The starting design is a nanobody, a single antibody domain, set against a bacterial protein of the SMI1/KNR4 family. All structures and outcomes described here come from a model's predictions, and none has been measured. Residues are numbered sequentially along each chain, not by an antibody numbering scheme.

Target sequence: MSNIVDKIKSIKDVSAIKGCTTAQIREAQESLDLVFPDEYIEYVKAFGCIDFGSTEWTGLNIQGRLNTVTATQQEKNVNNAFPKKSFVLEDLAIDAKKIVVDEDGKVYLLQYEKISPLCDSITEYLDMCIKKNR

Starting nanobody: DVQLVESGGGVVQPGGSLRLSCVASGYTGRFYRMGWYRQAPGKEREKVAHINKDGIIMYADSAKGRFTISRDESKNTVYLQMNSLRPEDTAAYYCRAETSPNGPGYWGQGTLVTVSS

This is the structural model for those sequences.
């Protein structure tokens, strides 16, 4: 069992959809021309996408604004500063803030055209989300 | 002024079914999120399920496979179909609605579900 999957399962009032398939992961990586970090793959295979408190993560096995491919492509279409080999994990819906993750699992804040390092892993970002919802 | 009124609770035998309803009033827009929570005696309130404004449905692990959430937008009503009920599903069931992703939620007064032989 992975650390991120166990941590998500322990979150009070977390909700999810059905986890995605390996085929859906391959299709998403092809569509975005990138390789997902291991923690992201484990997350979407187990949960599809998650929601708790004010936190709403993108995922797979879902259509629309919470689909990772859709969310990433929509931001790339309107933002020339979108970093290469990266995907949208969360739209904070305030002041154009987006949480973006690269192939190494590093996490950034994208706001308008500014990209700022936020933390070093998706698990670390999850810890920030849990703390914010206290 | 948003008001949420739950109905459909009652006493049912194990293995039975109930359908809960929550009617919302006092809001003309589509809620960002509507759903159900429950609180069993001596336990903390816990999430059961929700539908967001895009029609995306999410379940807590305890509800998957037995409970189905649905919505009738014309009546501003959300439903929880509960099947294969067990004694551990005994709780007060509360409707919750949110008008924005970062705003406070609104709660109903609850409807009691008792599963016992």

The nanobody meets the target mainly through two of its loops, CDR1 and CDR2, and its framework. The target offers two acidic strand residues, Asp51 and Glu56, with loops around them. Binder Arg33 and Lys47 form salt bridges with target Asp51, and binder His50 rests against it. Binder Tyr32 hydrogen-bonds to target Glu56 and Arg65, while binder Asp54 pairs with that same arginine.

Binder Ile56 supplies a hydrophobic contact with target Ile62 and Leu66. Binder Glu44, Arg45, Lys47, Met58 and Tyr59 line the target loop running from Lys12 to Ala16, partly through backbone hydrogen bonds.

Each step mutates the reference, meaning the best design so far, and is judged against it.

## Step 1: Positions 32 and 33

Mutating the binder's tyrosine 32 to glutamate and arginine 33 to leucine has a negative predicted effect. In the reference, Tyr32 hydrogen-bonds to target Glu56 and Arg65, and Arg33 pairs with target Asp51. The model cannot place the variant reliably, so its contacts are unknown. The pair removes a positive charge and adds a negative one beside an acidic surface, a plausible cause, though we cannot divide the blame. The starting design remains the reference.

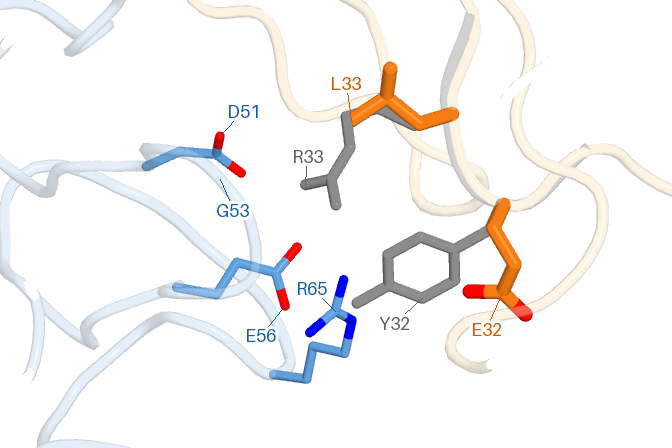
Tyrosine 32 to glutamate and arginine 33 to leucine, overlaid on the reference pose near target Asp51, Glu56 and Arg65, with old side chains gray, new ones orange and target residues blue. These views use one predicted model apiece and draw its polar contacts as dashes; the text goes by what most predictions agree on, which may be fewer bonds.

## Step 2: Positions 50 and 52

With histidine 50 changed to asparagine and asparagine 52 to glutamate, the nanobody is less likely to bind, by the model. Binder His50 lies against target Asp51, whereas Asn52 only grazes target Glu56, Arg65 and Leu66. No dependable pose emerges for the variant. Glu52 might be repelled by the target's acids, or the shorter Asn50 might lose touch with Asp51. Neither mutation is kept.

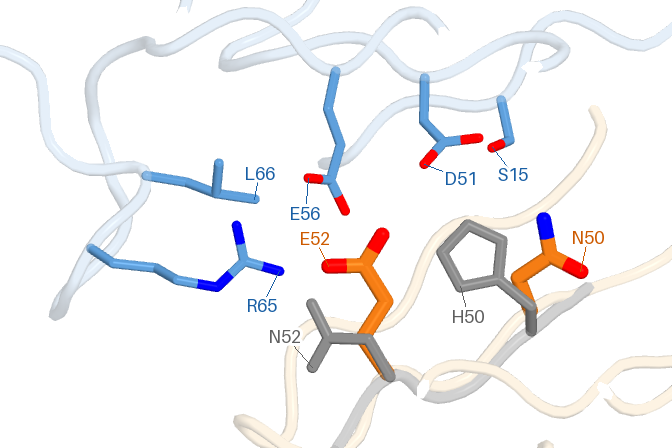
Histidine 50 to asparagine and asparagine 52 to glutamate, overlaid on the reference pose near target Asp51, Glu56, Arg65 and Leu66.

## Step 3: Positions 54 and 59

Computed binding goes down when aspartate 54 becomes glutamate and tyrosine 59 becomes histidine. Binder Asp54 forms a salt bridge with target Arg65, and binder Tyr59 makes a backbone-to-backbone hydrogen bond with target Ala16. In principle both could survive, since glutamate keeps the charge and histidine keeps the backbone. Yet the variant's placement is uncertain, and the old contacts do not readily explain why. The reference stands.

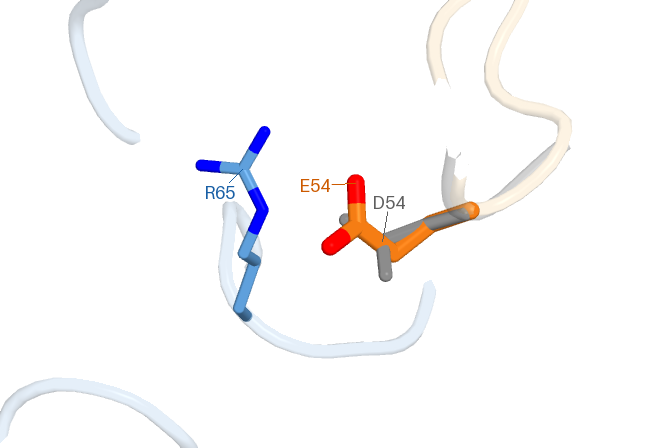
Aspartate 54 to glutamate, overlaid on the reference pose beside target Arg65.

## Step 4: Positions 54 and 59 again

Aspartate 54 to serine, together with tyrosine 59 to tryptophan, gives a poorer predicted binder. Serine has no charge to offer target Arg65, and tryptophan adds bulk where the binder's backbone meets target Ala16. Again the model settles on no clear arrangement. Both positions change in this step and the previous one, so we cannot say which is the sensitive one. Asp54 and Tyr59 stay.

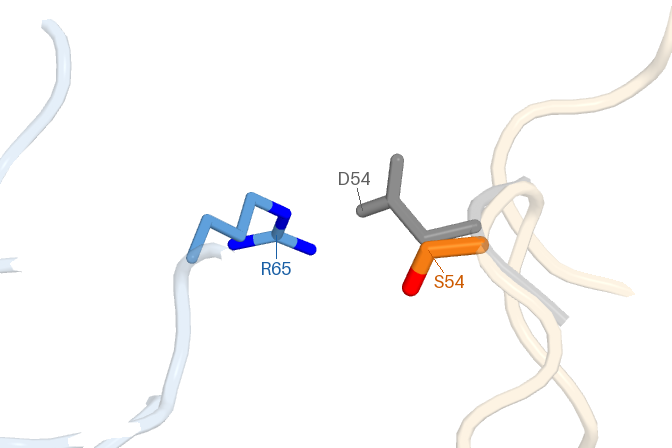
Aspartate 54 to serine, overlaid on the reference pose beside target Arg65.

## Step 5: Position 58

The predicted effect of methionine 58 to tyrosine is negative. Binder Met58 nestles against target Ser15, Ala16 and Asp51, and with tyrosine there the complex is no longer modelled with confidence. A flexible methionine can bend to fit an irregular space, which a broad, rigid ring may be unable to do. Methionine is retained.

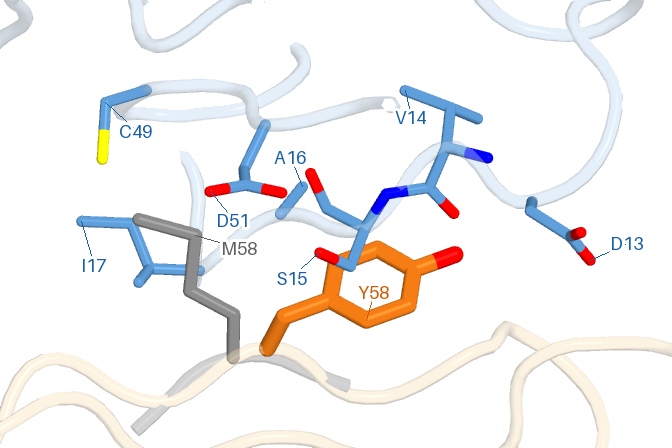
Methionine 58 to tyrosine, overlaid on the reference pose near target Ser15, Ala16, Cys49 and Asp51.

## Step 6: Position 33

Arginine 33 to valine, on its own, makes the design less likely to bind, by the model. Valine is short and uncharged, so it cannot reproduce the salt bridge to target Asp51, and the variant has no trustworthy pose. Unlike step 1, this isolates the binder's arginine and suggests that its charge and reach matter. The reference is unchanged.

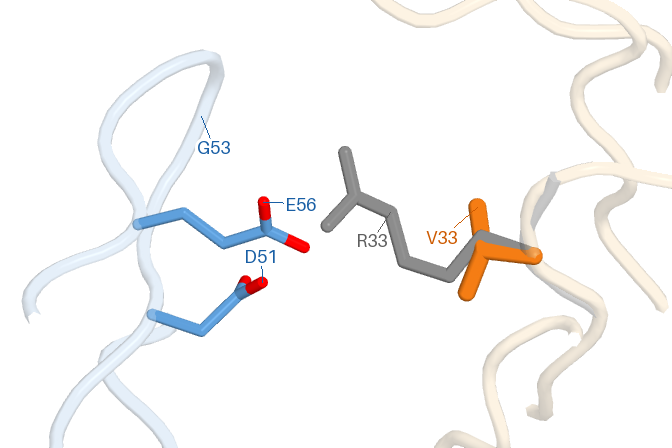
Arginine 33 to valine, overlaid on the reference pose near target Asp51, Gly53 and Glu56.

## Step 7: Position 101

Changing proline 101 to leucine, in the binder's CDR3 loop, yields a far better predicted binder. Proline only brushes target Ser54 and Ala93, while leucine settles against target Ser54 and Glu56. Its longer side chain probably fills space that proline leaves open, and removing proline's ring may also free the loop to adjust. Note that even polar residues offer carbon atoms for a nonpolar neighbour to cover. This variant becomes the reference.

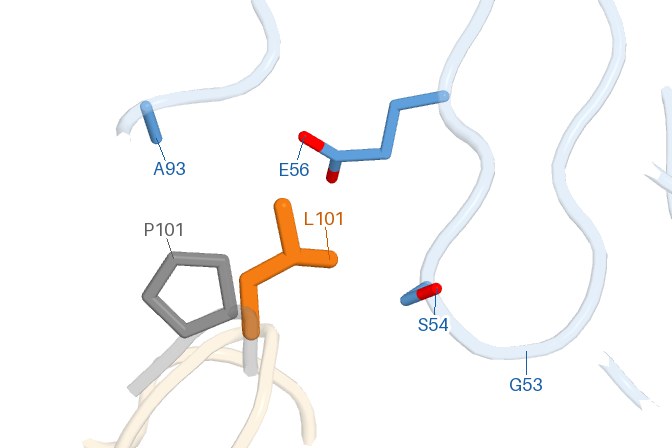
Proline 101 to leucine, with target Gly53, Ser54, Glu56 and Ala93.

## Step 8: Positions 99 and 102

Computed binding goes up with threonine 99 to glutamate and asparagine 102 to tyrosine. Binder position 99 has no lasting contact with the target before or after. Binder Asn102 is only loosely near target Ser54, Leu92 and Ile94, but Tyr102 lies against Ser54 and hydrogen-bonds to the backbone of Leu92. Those contacts fit a side chain that combines a flat ring with a polar tip, although Glu99 could contribute indirectly. Both mutations join Leu101 in the new reference.

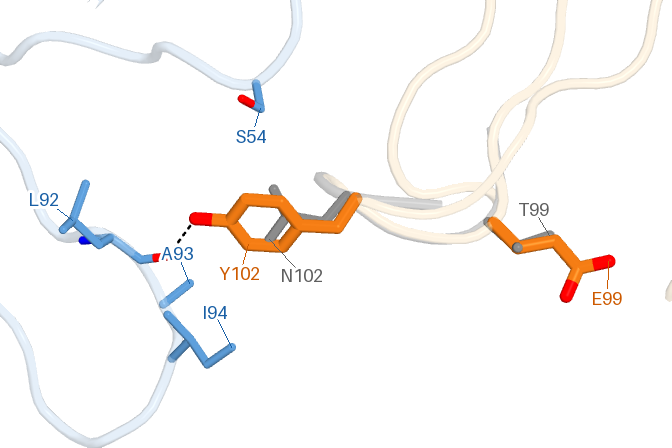
Threonine 99 to glutamate and asparagine 102 to tyrosine, with target Ser54, Leu92, Ala93 and Ile94.

## Step 9: Positions 30 and 101

Arginine 30 to serine, combined with leucine 101 back to proline, has a strongly negative predicted effect. Binder Arg30 has no stable partner on the target, whereas Leu101 covers target Ser54 and Glu56. The model is unsure where the variant sits. Given step 7, losing leucine is the likelier cause, but Ser30 may add to it. The step 8 design remains the reference.

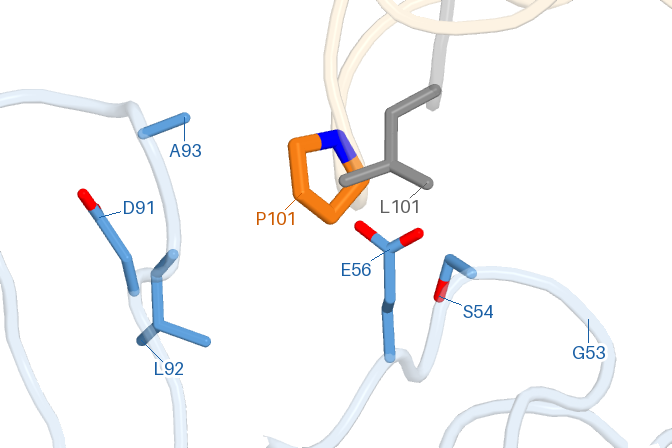
Leucine 101 to proline, with target Ser54, Glu56, Leu92 and Ala93 among the residues drawn.

## Step 10: Position 29

After glycine 29 to phenylalanine, the nanobody is much less likely to bind, by the model. Binder Gly29 makes no persistent contact with the target, and the variant cannot be positioned reliably. Contacts do not explain this result. An indirect effect on CDR1 is possible, since glycine permits backbone shapes that other residues resist. The reference keeps its glycine.

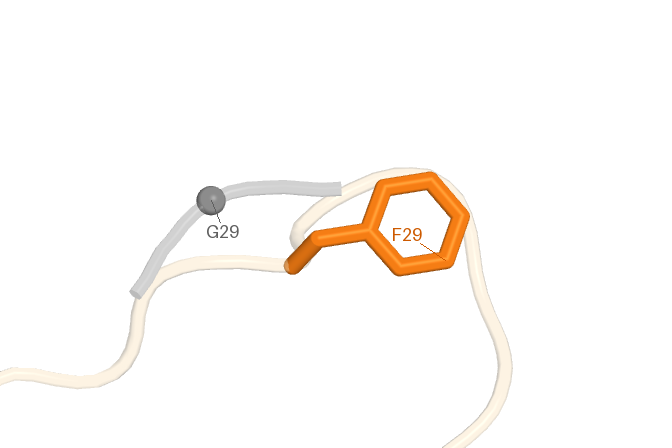
Glycine 29 to phenylalanine, with no target residue close enough to be drawn.

## Step 11: Positions 32 and 53

Tyrosine 32 to arginine with lysine 53 to alanine makes a poorer predicted binder. On paper the charges look attractive: binder Arg32 and Arg33 each gain a salt bridge with target Glu56, and Ala53 removes a positive charge from beside target Arg65.

However, the tyrosine's hydrogen bonds to target Glu56 and Arg65 go, along with its ring contact. Binder Arg33 also loses a hydrogen bond that it makes in the reference to the backbone of target Gly53, and binder Asp54 fits less closely against Arg65. These losses may outweigh the new charge pairs. Neither mutation is carried forward.

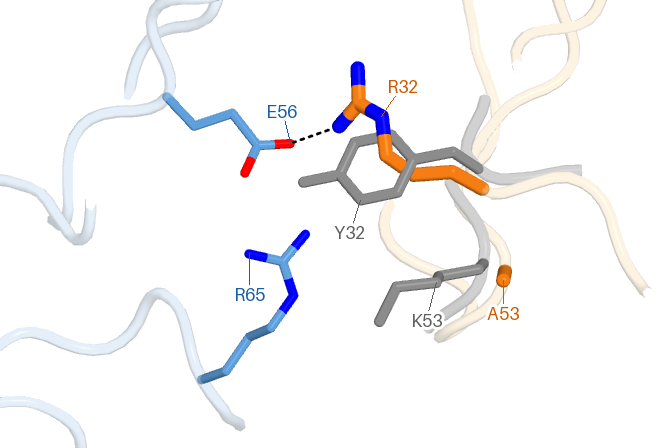
Tyrosine 32 to arginine and lysine 53 to alanine, with target Glu56 and Arg65.

## Step 12: Positions 54 and 102

Computed binding goes down sharply with aspartate 54 to asparagine and tyrosine 102 to histidine. Asparagine keeps the shape of binder Asp54 but lacks the charge that pairs with target Arg65. Histidine is shorter than tyrosine and may not reach the backbone of target Leu92. With no reliable pose to inspect, either or both could be responsible. The reference holds.

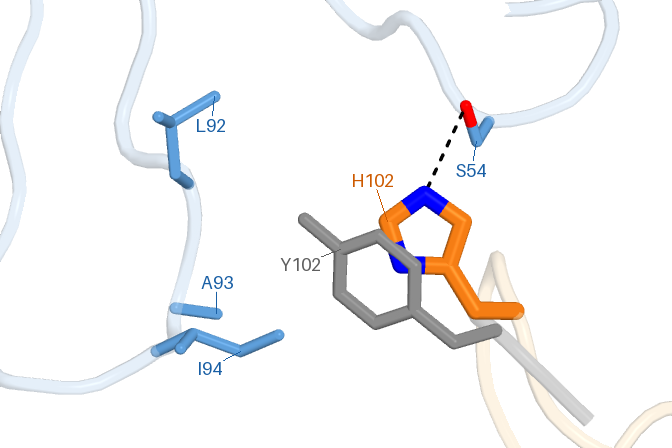
Tyrosine 102 to histidine, with target Ser54, Leu92, Ala93 and Ile94.

## Step 13: Position 33 again

Replacing arginine 33 with tyrosine gives a far poorer predicted binder. Binder Arg33 engages both target Asp51 and the backbone of Gly53, and without it the model finds no convincing placement. Tyrosine is large and can donate a hydrogen bond, yet it fares badly, as valine does. This points to the arginine's positive, hydrogen-bonding tip as the useful feature. Arg33 stays.

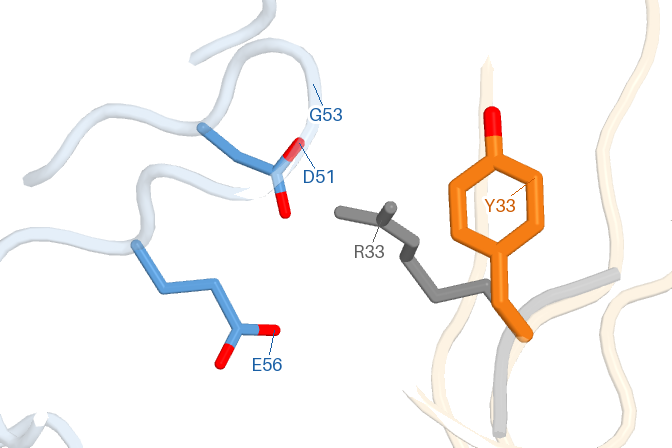
Arginine 33 to tyrosine, overlaid on the reference pose near target Asp51, Gly53 and Glu56.

## Step 14: Position 102

For tyrosine 102 to isoleucine, the predicted effect is large and negative. Isoleucine has neither a ring to lay against target Ser54 nor a hydroxyl for the backbone of target Leu92, and the variant's pose is unresolved. Hydrophobicity alone appears insufficient here. This single mutation also supports a real role for the tyrosine in step 8, and Tyr102 is kept.

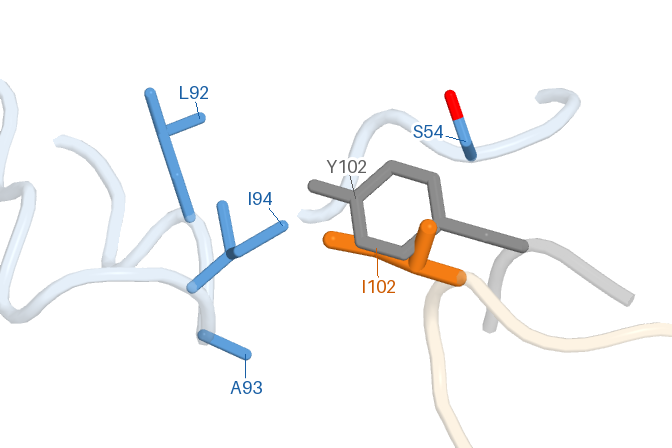
Tyrosine 102 to isoleucine, with target Ser54, Leu92, Ala93 and Ile94.

## Step 15: Positions 59 and 102

Mutating tyrosine 59 to phenylalanine and tyrosine 102 to phenylalanine leaves the design less likely to bind, by the model. Binder Phe59 preserves the backbone bond to target Ala16. Binder Phe102 sits against target Ser54, Leu92 and Ala93 but cannot hydrogen-bond to Leu92. Elsewhere, binder His50 gains a hydrogen bond to target Asp51, and binder Met58 reaches target Ile50.

The drop is milder than with isoleucine, suggesting that the ring at 102 does part of the work. The missing hydroxyl may explain the rest, though Phe59 could share the blame. Both tyrosines remain.

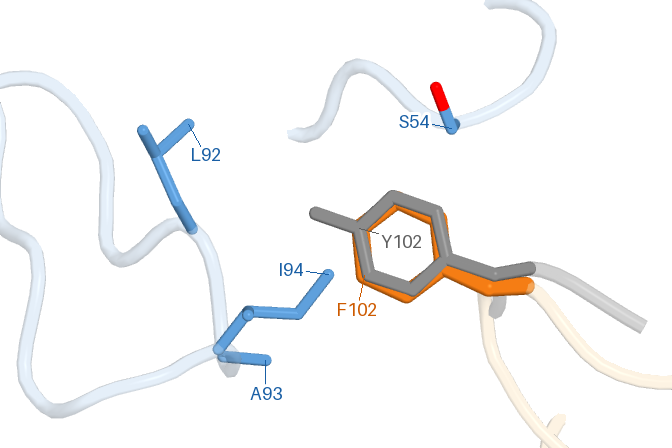
Tyrosine 102 to phenylalanine, with target Ser54, Leu92, Ala93 and Ile94.

## Step 16: Positions 29 and 52

Glycine 29 to phenylalanine, paired with asparagine 52 to phenylalanine, has a positive predicted effect. Binder Phe29 makes no regular contact with the target. Binder Asn52 only skims target Arg65 and Leu66, whereas Phe52 rests against target Asp51 and Glu56.

Around it, binder Arg33 adds a salt bridge to target Glu56, His50 trades its close fit against target Asp51 for a hydrogen bond, and Lys47 gains a hydrogen bond to the backbone of target Asp13. Binder Lys53 no longer sits close to the like charge of target Arg65, while Asp54 loosens against that arginine but keeps its salt bridge.

Phe29 alone is strongly unfavorable in step 10, on the same reference, so adding Phe52 is what reverses the outcome, perhaps by filling space over the two acids. Phe52 is never tested without Phe29, so we cannot tell whether Phe29 helps or is merely tolerated. Both are carried forward.

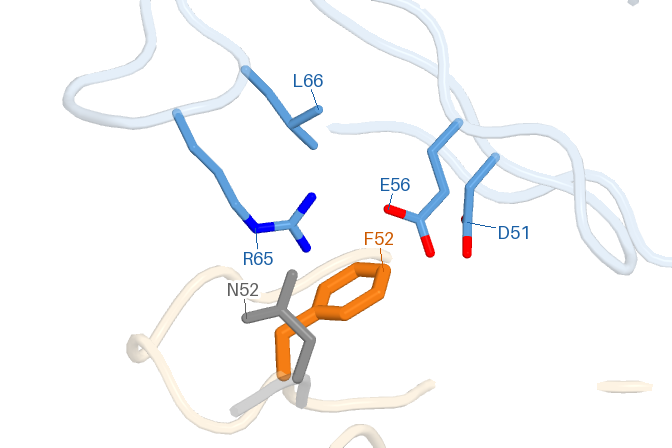
Asparagine 52 to phenylalanine, with target Asp51, Glu56, Arg65 and Leu66.

The step 16 design is the best overall. It carries Phe29, Phe52, Glu99, Leu101 and Tyr102, and is a far better predicted binder than the start, with a confidently modelled interface.

Final nanobody: DVQLVESGGGVVQPGGSLRLSCVASGYTFRFYRMGWYRQAPGKEREKVAHIFKDGIIMYADSAKGRFTISRDESKNTVYLQMNSLRPEDTAAYYCRAEESLYGPGYWGQGTLVTVSS

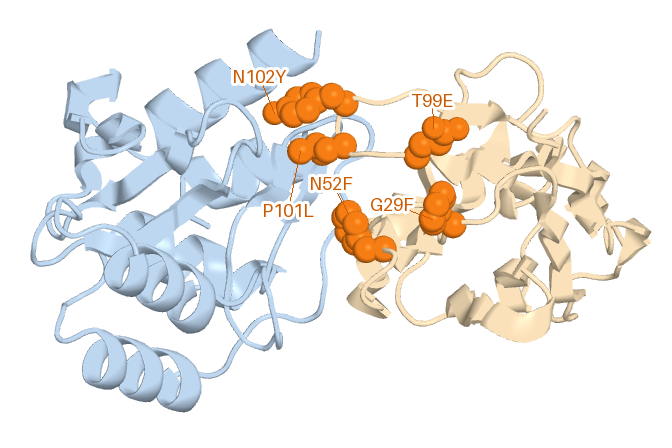
The final complex, with the target pale blue, the binder pale orange and the side chains that differ from the start as orange spheres.

## What the target wants

The predictions favor a binder that meets target Asp51 and Glu56 with both positive charge and close packing. Arginine at binder position 33 is the best-supported source of that charge, with Lys47 and His50 also engaging Asp51. Phenylalanine at 52 and leucine at 101 cover the acidic patch and neighbouring target Ser54. Position 102 favors tyrosine, with a ring for Ser54 and a hydroxyl for the backbone of target Leu92.

Around this centre, the favored design keeps flexible Met58 and the framework and backbone contacts along target Lys12 to Ile17. It also keeps Tyr32 and Asp54 facing target Arg65, and Ile56 against target Ile62 and Leu66, although Tyr32 and Asp54 are only ever changed in pairs and Ile56 is untested.

The predictions argue against an uncharged residue at binder position 33, tyrosine at 58, proline at 101, isoleucine at 102, and phenylalanine at 29 without Phe52. More tentatively, they discourage adding acids near the target's acidic strands, or giving up a well-fitted, hydrogen-bonding ring for an extra salt bridge.